User: How does a small helical binder cover a surface where methionines and branched hydrophobic side chains lie among charged residues? The target is bacterial inosine-5'-monophosphate dehydrogenase.

Target sequence: MILADLLRGKSHDVVKIKANDNIAEAATILTENKIGALLVQDDSGKIVGILSERDIVGGMGPHGADLHDVPVSELMTADLHKCTPEDTVLHAMAMMTDRRFRHLPVFDGDELVGVISLGDLVKSRISEVQAESDALRQYIAS

Starting minibinder: PSEFARAFEELYRFLRFFAEDDARLRPRLERWARAIDRLRRGEPTEEVQREAIAEGAEAVDAIDRRR

Predicted complex (target, then binder):
């Protein structure tokens, strides 16, 4: 199974925030959209990072009461590791483990086409294994 | 059969790696581990397979709800 297959079953709304927006704005967007991570863009619209709920929680210690006003760029992960729609689910799982990412952006060339979570990958693998088991069982039973 | 159980063990390890001893996730992962263990110890039936799938889905939902 490739990431293109998985993305066909998801909403295509990719939620973004600007690097200079603050954490209060990021938290609002995450909550309103019921998502765990945001892509971060610069003034030109280029994707320059990813900000997760865990990054916000990690900011609470260093910033305390000032967290509200901290810019997204200060807490985001700027070292993006990209996938393509042709990458396999297993490849993406390996990337998440190796880099300790829970979300991966998917790009087709320069075009952002989605964001994949670890939950998305596990769900797709469970479905794949179940489909293989069902097909084999049906063949044997006939 | 054992291939089904092995695939689920791999998925369990992947999800457990990211759970990092999160107390909110531990009960879900333990339920899934027990369902997978039933697949390993006996000849799998459709009911045992269905339970392992259901517990896996619940574990995934718990991780997704952490945002």
């Amino acid at each position: 199974m490739i990431l293109a297959d998985l993305l066909r079953g998801k909403s295509h709304d990719v939620v973004k925030i600007k690097a200079n927006d603050n954490i209060a704005e990021a938290a609002t967007i995450l909550t309103e959209n019921k998502i765990g991570a945001l892509l971060v863009q610069d003034d030109s619209g280029k994707i320059v990072g990813i900000l997760s709920e865990r990054d916000i929680v990690g900011g609470m210690g260093p910033h305390g009461a000032d967290l509200h006003d901290v810019p997204v760029s200060e807490l985001m992960t700027a070292d993006l590791h990209k996938c393509t729609p042709e990458d396999t689910v297993l490849h993406a799982m390996a990337m998440m483990t190796d880099r300790r990412f829970r979300h991966l952006p998917v790009f087709d060339g320069d075009e952002l086409v989605g964001v994949i979570s670890l939950g998305d990958l596990v769900k797709s693998r469970i479905s794949e294994v179940q489909a293989e088991s069902d097909a084999l069982r049906q063949y044997i039973a006939s | 059969p054992s291939e089904f159980a092995r695939a689920f063990e791999e998925l369990y390890r992947f999800l457990r790696f990211f759970a990092e001893d999160d107390a909110r996730l531990r009960p879900r992962l333990e339920r899934w581990a027990r369902a997978i263990d039933r697949l390993r110890r006996g000849e799998p039936t459709e009911e045992v397979q269905r339970e392992a799938i259901a517990e896996g889905a619940e574990a995934v939902d718990a991780i997704d709800r952490r945002r």

Advisor: It has to bury the greasy parts while leaving the charges access to water or a polar partner. All structures and binding effects here come from a model's predictions, not from measurement.

User: What does the binder mutation p.Phe17Leu do?

Advisor: Phe17, in helix 1, rests against the target's Thr97 and Arg100. Computed binding goes down. Leucine reaches only Thr97, suggesting that a flat ring covers the arginine better.

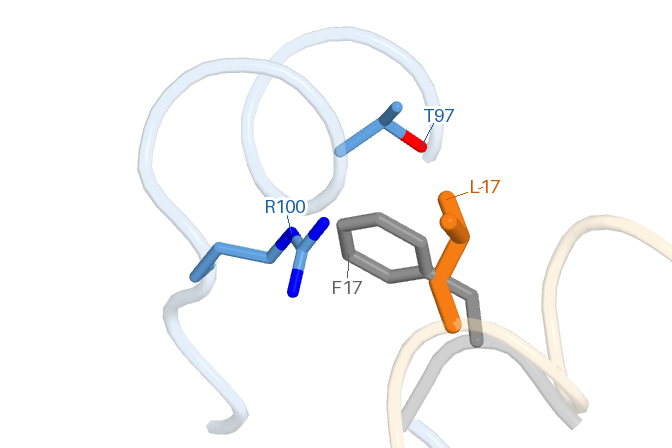
The p.Phe17Leu site with target Thr97 and Arg100, showing the old side chain in gray, the new in orange and target residues in blue. Each close-up shows one of several predicted models, with close polar atoms joined by dashes; some don't hold up in repeat predictions, and the text doesn't count them.

User: And p.Phe17Trp?

Advisor: This enlarges the ring lying on target Thr97 and Arg100, and is expected to hurt. Tryptophan keeps both partners, so the contacts don't explain the loss.

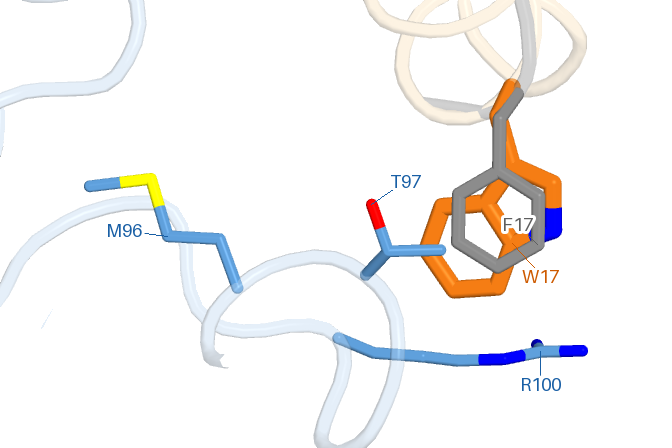
The p.Phe17Trp site with target Met96, Thr97 and Arg100.

User: What about p.Phe4Leu/p.Leu11Val?

Advisor: In helix 1, Phe4 touches target Val129 and Ser133, while Leu11 meets target Met93, Val122, Arg125 and Ile126. The variant is less likely to bind, by the model. Leu4 keeps its partners, but Val11 loses Met93 and Ile126. Valine may be too short, though neither mutation is isolated.

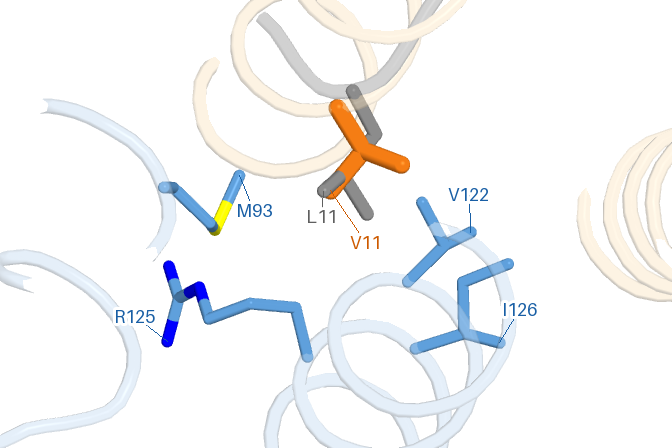
The p.Leu11Val site with target Met93, Val122, Arg125 and Ile126.

User: How does p.Ala7Glu/p.Ile53Thr fare?

Advisor: Ala7, in helix 1, grazes target Arg125 and Val129; Ile53, in helix 3, lies against target Ile126 and Gln130. Computed binding goes up, making this the parent sequence.

Glu7 forms a salt bridge with Arg125, despite the target's nearby Glu132, and Thr53 hydrogen-bonds to Gln130. Binder Trp32 gains Ile126, while binder Leu11 and Asp64 lose target Val122 and Lys123, respectively. Either new polar pairing could account for the gain.

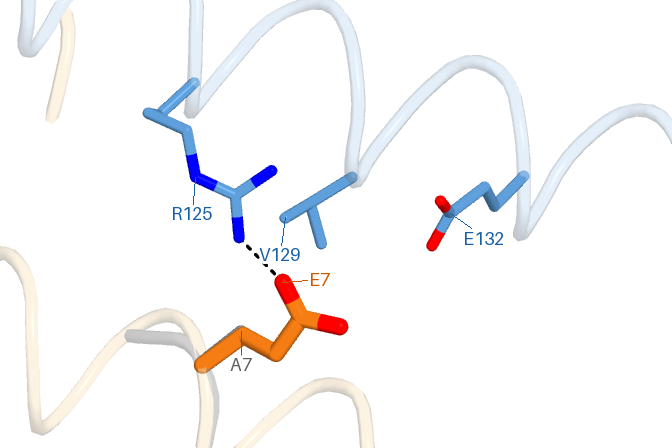
The p.Ala7Glu site with target Arg125, Val129 and Glu132.

User: What happens with p.Phe4Arg?

Advisor: Phe4 covers target Val129 and Ser133. The mutation is expected to hurt. Arginine retains only Val129, although binder Leu15 picks up target Val122. A long, charged side chain may sit poorly against the hydrophobic Val129.

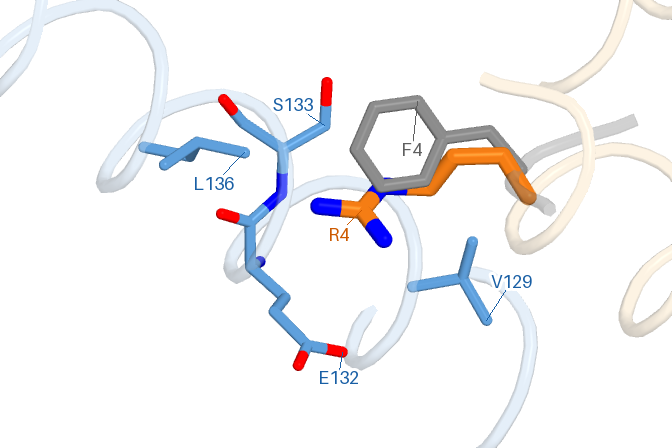
The p.Phe4Arg site with target Val129, Glu132, Ser133 and Leu136.

User: And p.Phe14Met/p.Trp32Phe?

Advisor: Phe14, in helix 1, nestles among target Met93, Met96, Leu118 and Val122; Trp32, in helix 2, touches target Ile126. Computed binding drops sharply. Met14 keeps just Met93 and Leu118, and Phe32 has no consistent partner. Poorer hydrophobic coverage is the likely cause, but the blame cannot be divided.

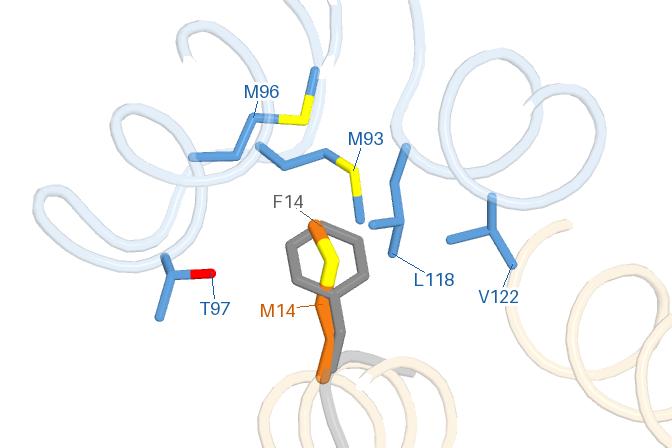
The p.Phe14Met site with target Met93, Met96, Leu118 and Val122.

User: What does p.Phe18Gln do?

Advisor: Phe18, in helix 1, contacts target Met96, Arg100, Arg102 and Leu118, with a backbone hydrogen bond to Arg102. By the model, this variant is far less likely to bind. Glutamine keeps that bond and adds one to Met96's backbone, but no longer lies against either arginine. The extra bond apparently cannot replace a broad aromatic face.

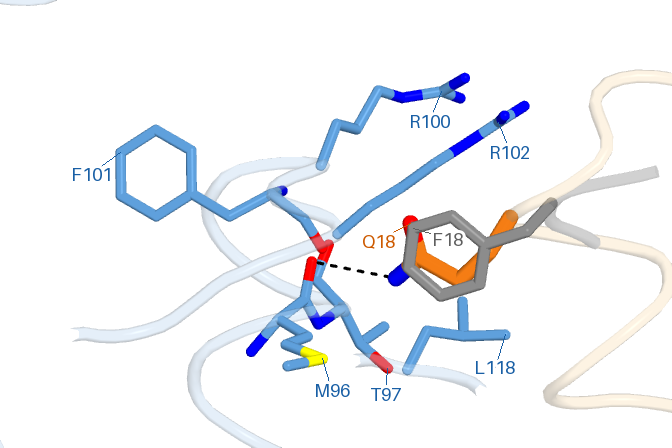
The p.Phe18Gln site with target Met96, Arg100, Arg102 and Leu118.

User: How about p.Phe17Leu/p.Gln49Leu?

Advisor: Phe17 sits on target Thr97 and Arg100; Gln49, in helix 3, hydrogen-bonds to target Ser133 and Arg137. The pair is expected to hurt. Leu17 makes only a backbone hydrogen bond to Arg100, and Leu49 simply touches Ser133, though binder Glu46 gains a salt bridge to Arg137. Since p.Phe17Leu is unfavorable alone, Leu49's share is unclear.

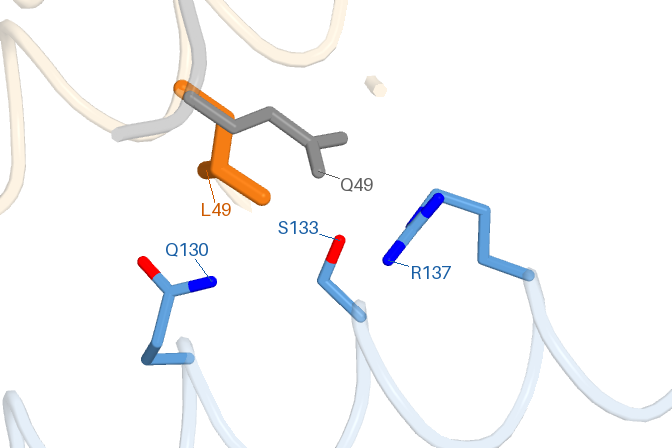
The p.Gln49Leu site with target Gln130, Ser133 and Arg137.

User: And p.Glu46Ala?

Advisor: Glu46, in helix 3, leans on target Arg137. Computed binding holds about level, and the parent sequence stays. Alanine still touches Arg137, so the charge seems dispensable.

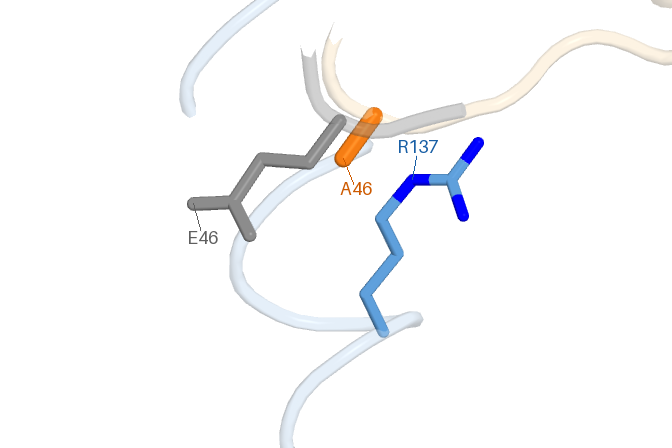
The p.Glu46Ala site with target Arg137.

User: What happens with p.Thr53Leu?

Advisor: Thr53 both touches and hydrogen-bonds to target Gln130. Computed binding goes down steeply. Leucine keeps the contact but cannot make the bond, suggesting that a small hydroxyl-bearing side chain suits this amide.

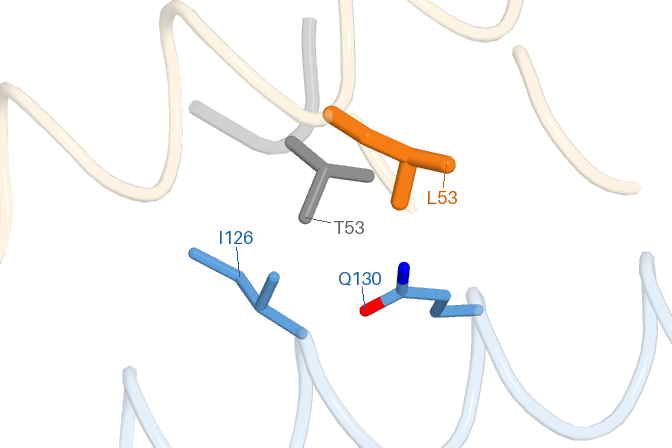
The p.Thr53Leu site with target Ile126 and Gln130.

User: What about p.Phe8Ser/p.Glu46Lys?

Advisor: Phe8, in helix 1, covers target Ile126 and Val129, while Glu46 meets target Arg137. The model makes this variant less likely to bind. Ser8 only brushes Val129, and Lys46 hardly reaches Arg137. Lost hydrophobic burial, repulsion between positive charges, or both could be responsible.

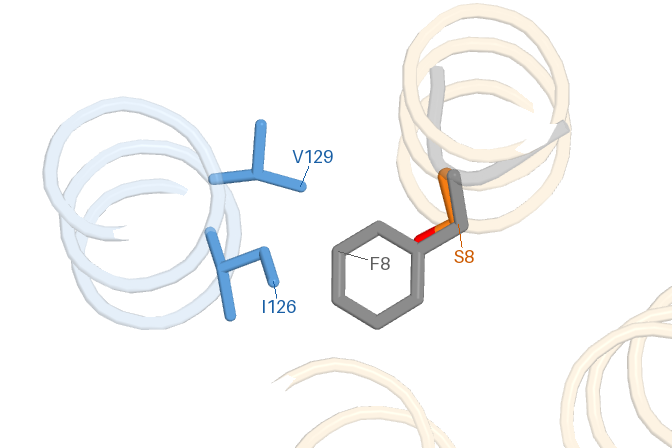
The p.Phe8Ser site with target Ile126 and Val129.

User: And p.Ile63Tyr?

Advisor: Ile63, in helix 3, touches target Leu118. The mutation is expected to help and joins the parent sequence. Tyrosine keeps Leu118 and hydrogen-bonds to target Arg102, probably serving a greasy and a polar neighbor at once. Elsewhere, binder Thr45 gains a backbone hydrogen bond to target Arg137, while binder Gln49 loses its hydrogen bonds.

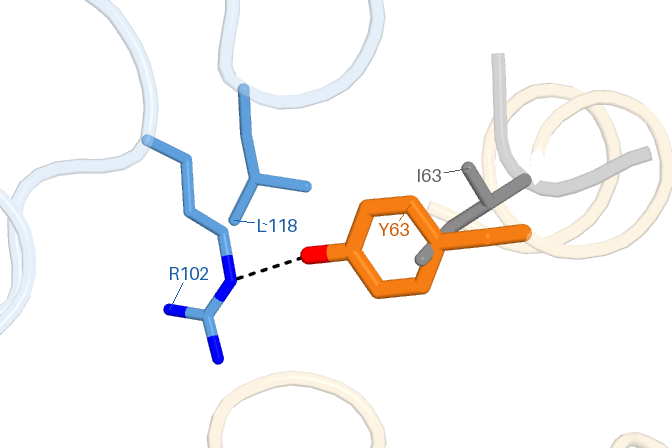
The p.Ile63Tyr site with target Arg102 and Leu118.

User: What does p.Phe4Ser do?

Advisor: Phe4 now touches target Val129, Glu132, Ser133 and Leu136. The variant is about as likely to bind, by the model, and is not kept. Serine merely skims Val129 and Ser133, so the ring apparently contributes little, and arginine's penalty probably comes from arginine itself.

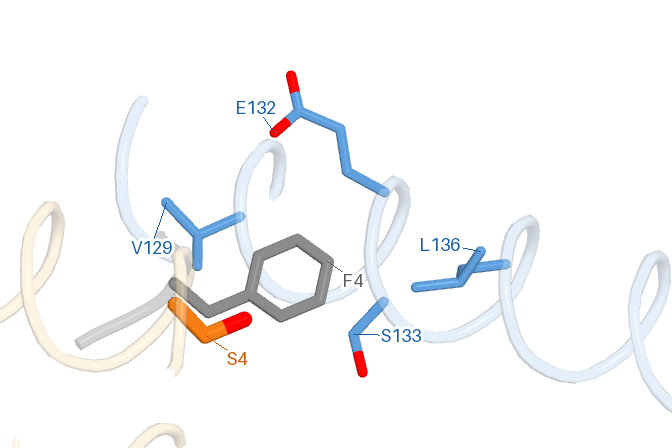
The p.Phe4Ser site with target Val129, Glu132, Ser133 and Leu136.

User: How does p.Leu15Thr/p.Gly56Phe fare?

Advisor: Leu15, in helix 1, grazes target Leu118; Gly56, in helix 3, grazes target Ile126. The pair is expected to hurt greatly. The model cannot place this binder reliably, so its contacts are unknown. Phenylalanine might crowd the interface, or threonine might destabilize the helical bundle.

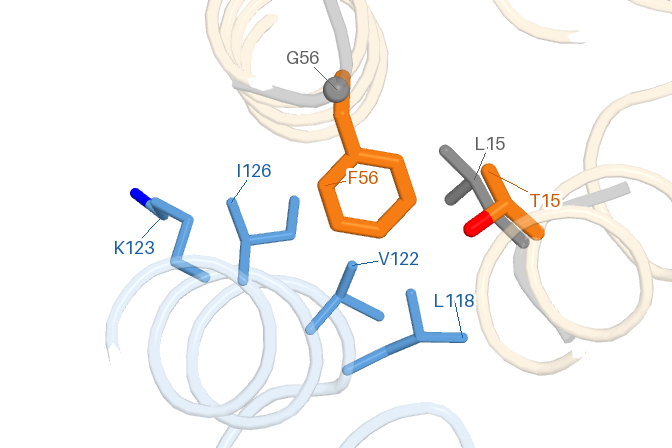
The p.Leu15Thr/p.Gly56Phe variant overlaid on the parent sequence's pose, with target Leu118, Val122, Lys123 and Ile126.

User: And p.Glu46Asp/p.Val60Leu?

Advisor: Glu46 touches target Arg137, near the target's like-charged Asp134; Val60, in helix 3, meets target Gly119, Val122 and Lys123. Computed binding scarcely moves, so the parent sequence stays. Asp46 gains a salt bridge to Arg137, but Leu60 loses Gly119, and binder Asp64 loses the Lys123 bridge it has regained in the parent sequence. These changes may cancel out.

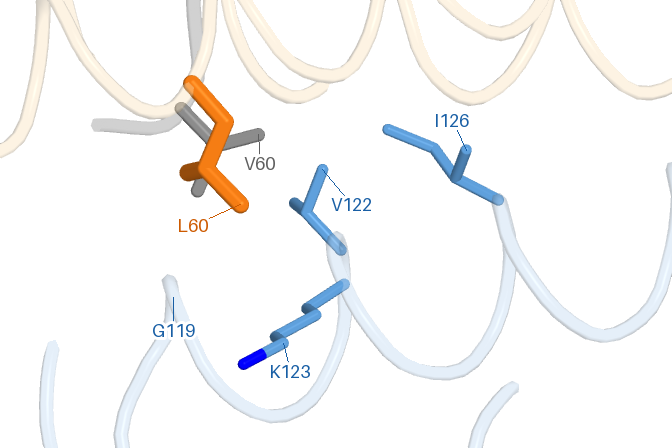
The p.Val60Leu site with target Gly119, Val122, Lys123 and Ile126.

User: What about p.Tyr63Trp?

Advisor: Tyr63 hydrogen-bonds to target Arg102 and touches target Leu118. The mutation is expected to make little difference and is not kept. Tryptophan lies against both residues, so broader contact may make up for the missing bond.

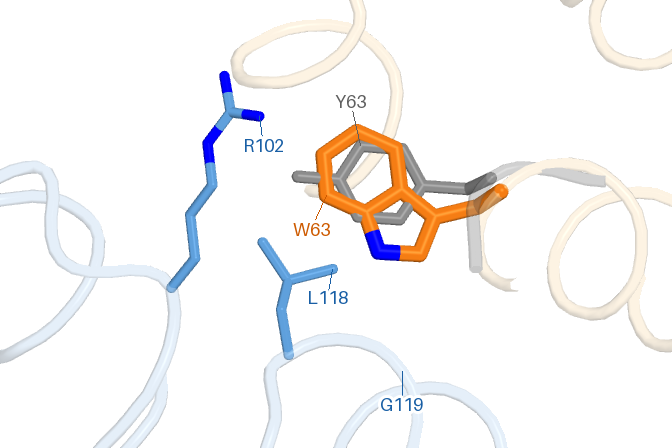
The p.Tyr63Trp site with target Arg102, Leu118 and Gly119.

User: Which design comes out best?

Advisor: The variant carrying p.Ala7Glu/p.Ile53Thr/p.Ile63Tyr does. By the model, it is far more likely to bind than the starting design, and its interface is confidently predicted.

Final sequence: PSEFAREFEELYRFLRFFAEDDARLRPRLERWARAIDRLRRGEPTEEVQREATAEGAEAVDAYDRRR

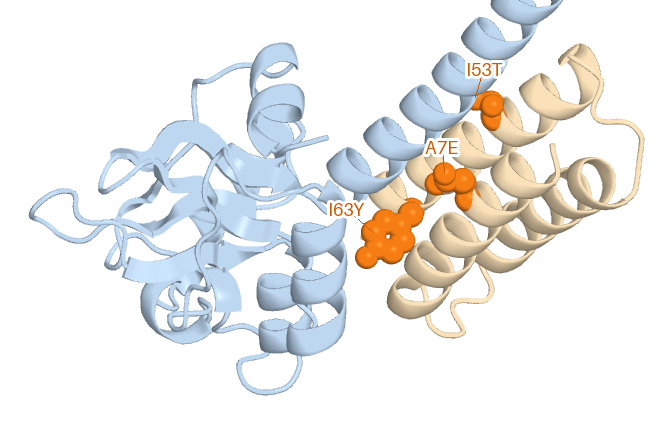
The final complex, with the target pale blue, the binder pale orange and side chains that differ from the start as orange spheres.

User: What does this target want from a binder?

Advisor: The predictions favor a hydrophobic face on helix 1. Phenylalanine is preferred at binder positions 17 and 18, against the target patch around Arg100. Binder Phe8, Leu11 and Phe14 also look worth keeping, though that evidence comes from paired mutations.

Around this face, they favor threonine at 53 for target Gln130, tyrosine or tryptophan at 63 for target Arg102 and Leu118, and possibly glutamate at 7 for target Arg125. Binder positions 4 and 46 tolerate small side chains. The predictions argue against arginine at 4, leucine or tryptophan at 17, glutamine at 18, leucine at 53, and threonine at 15 combined with phenylalanine at 56.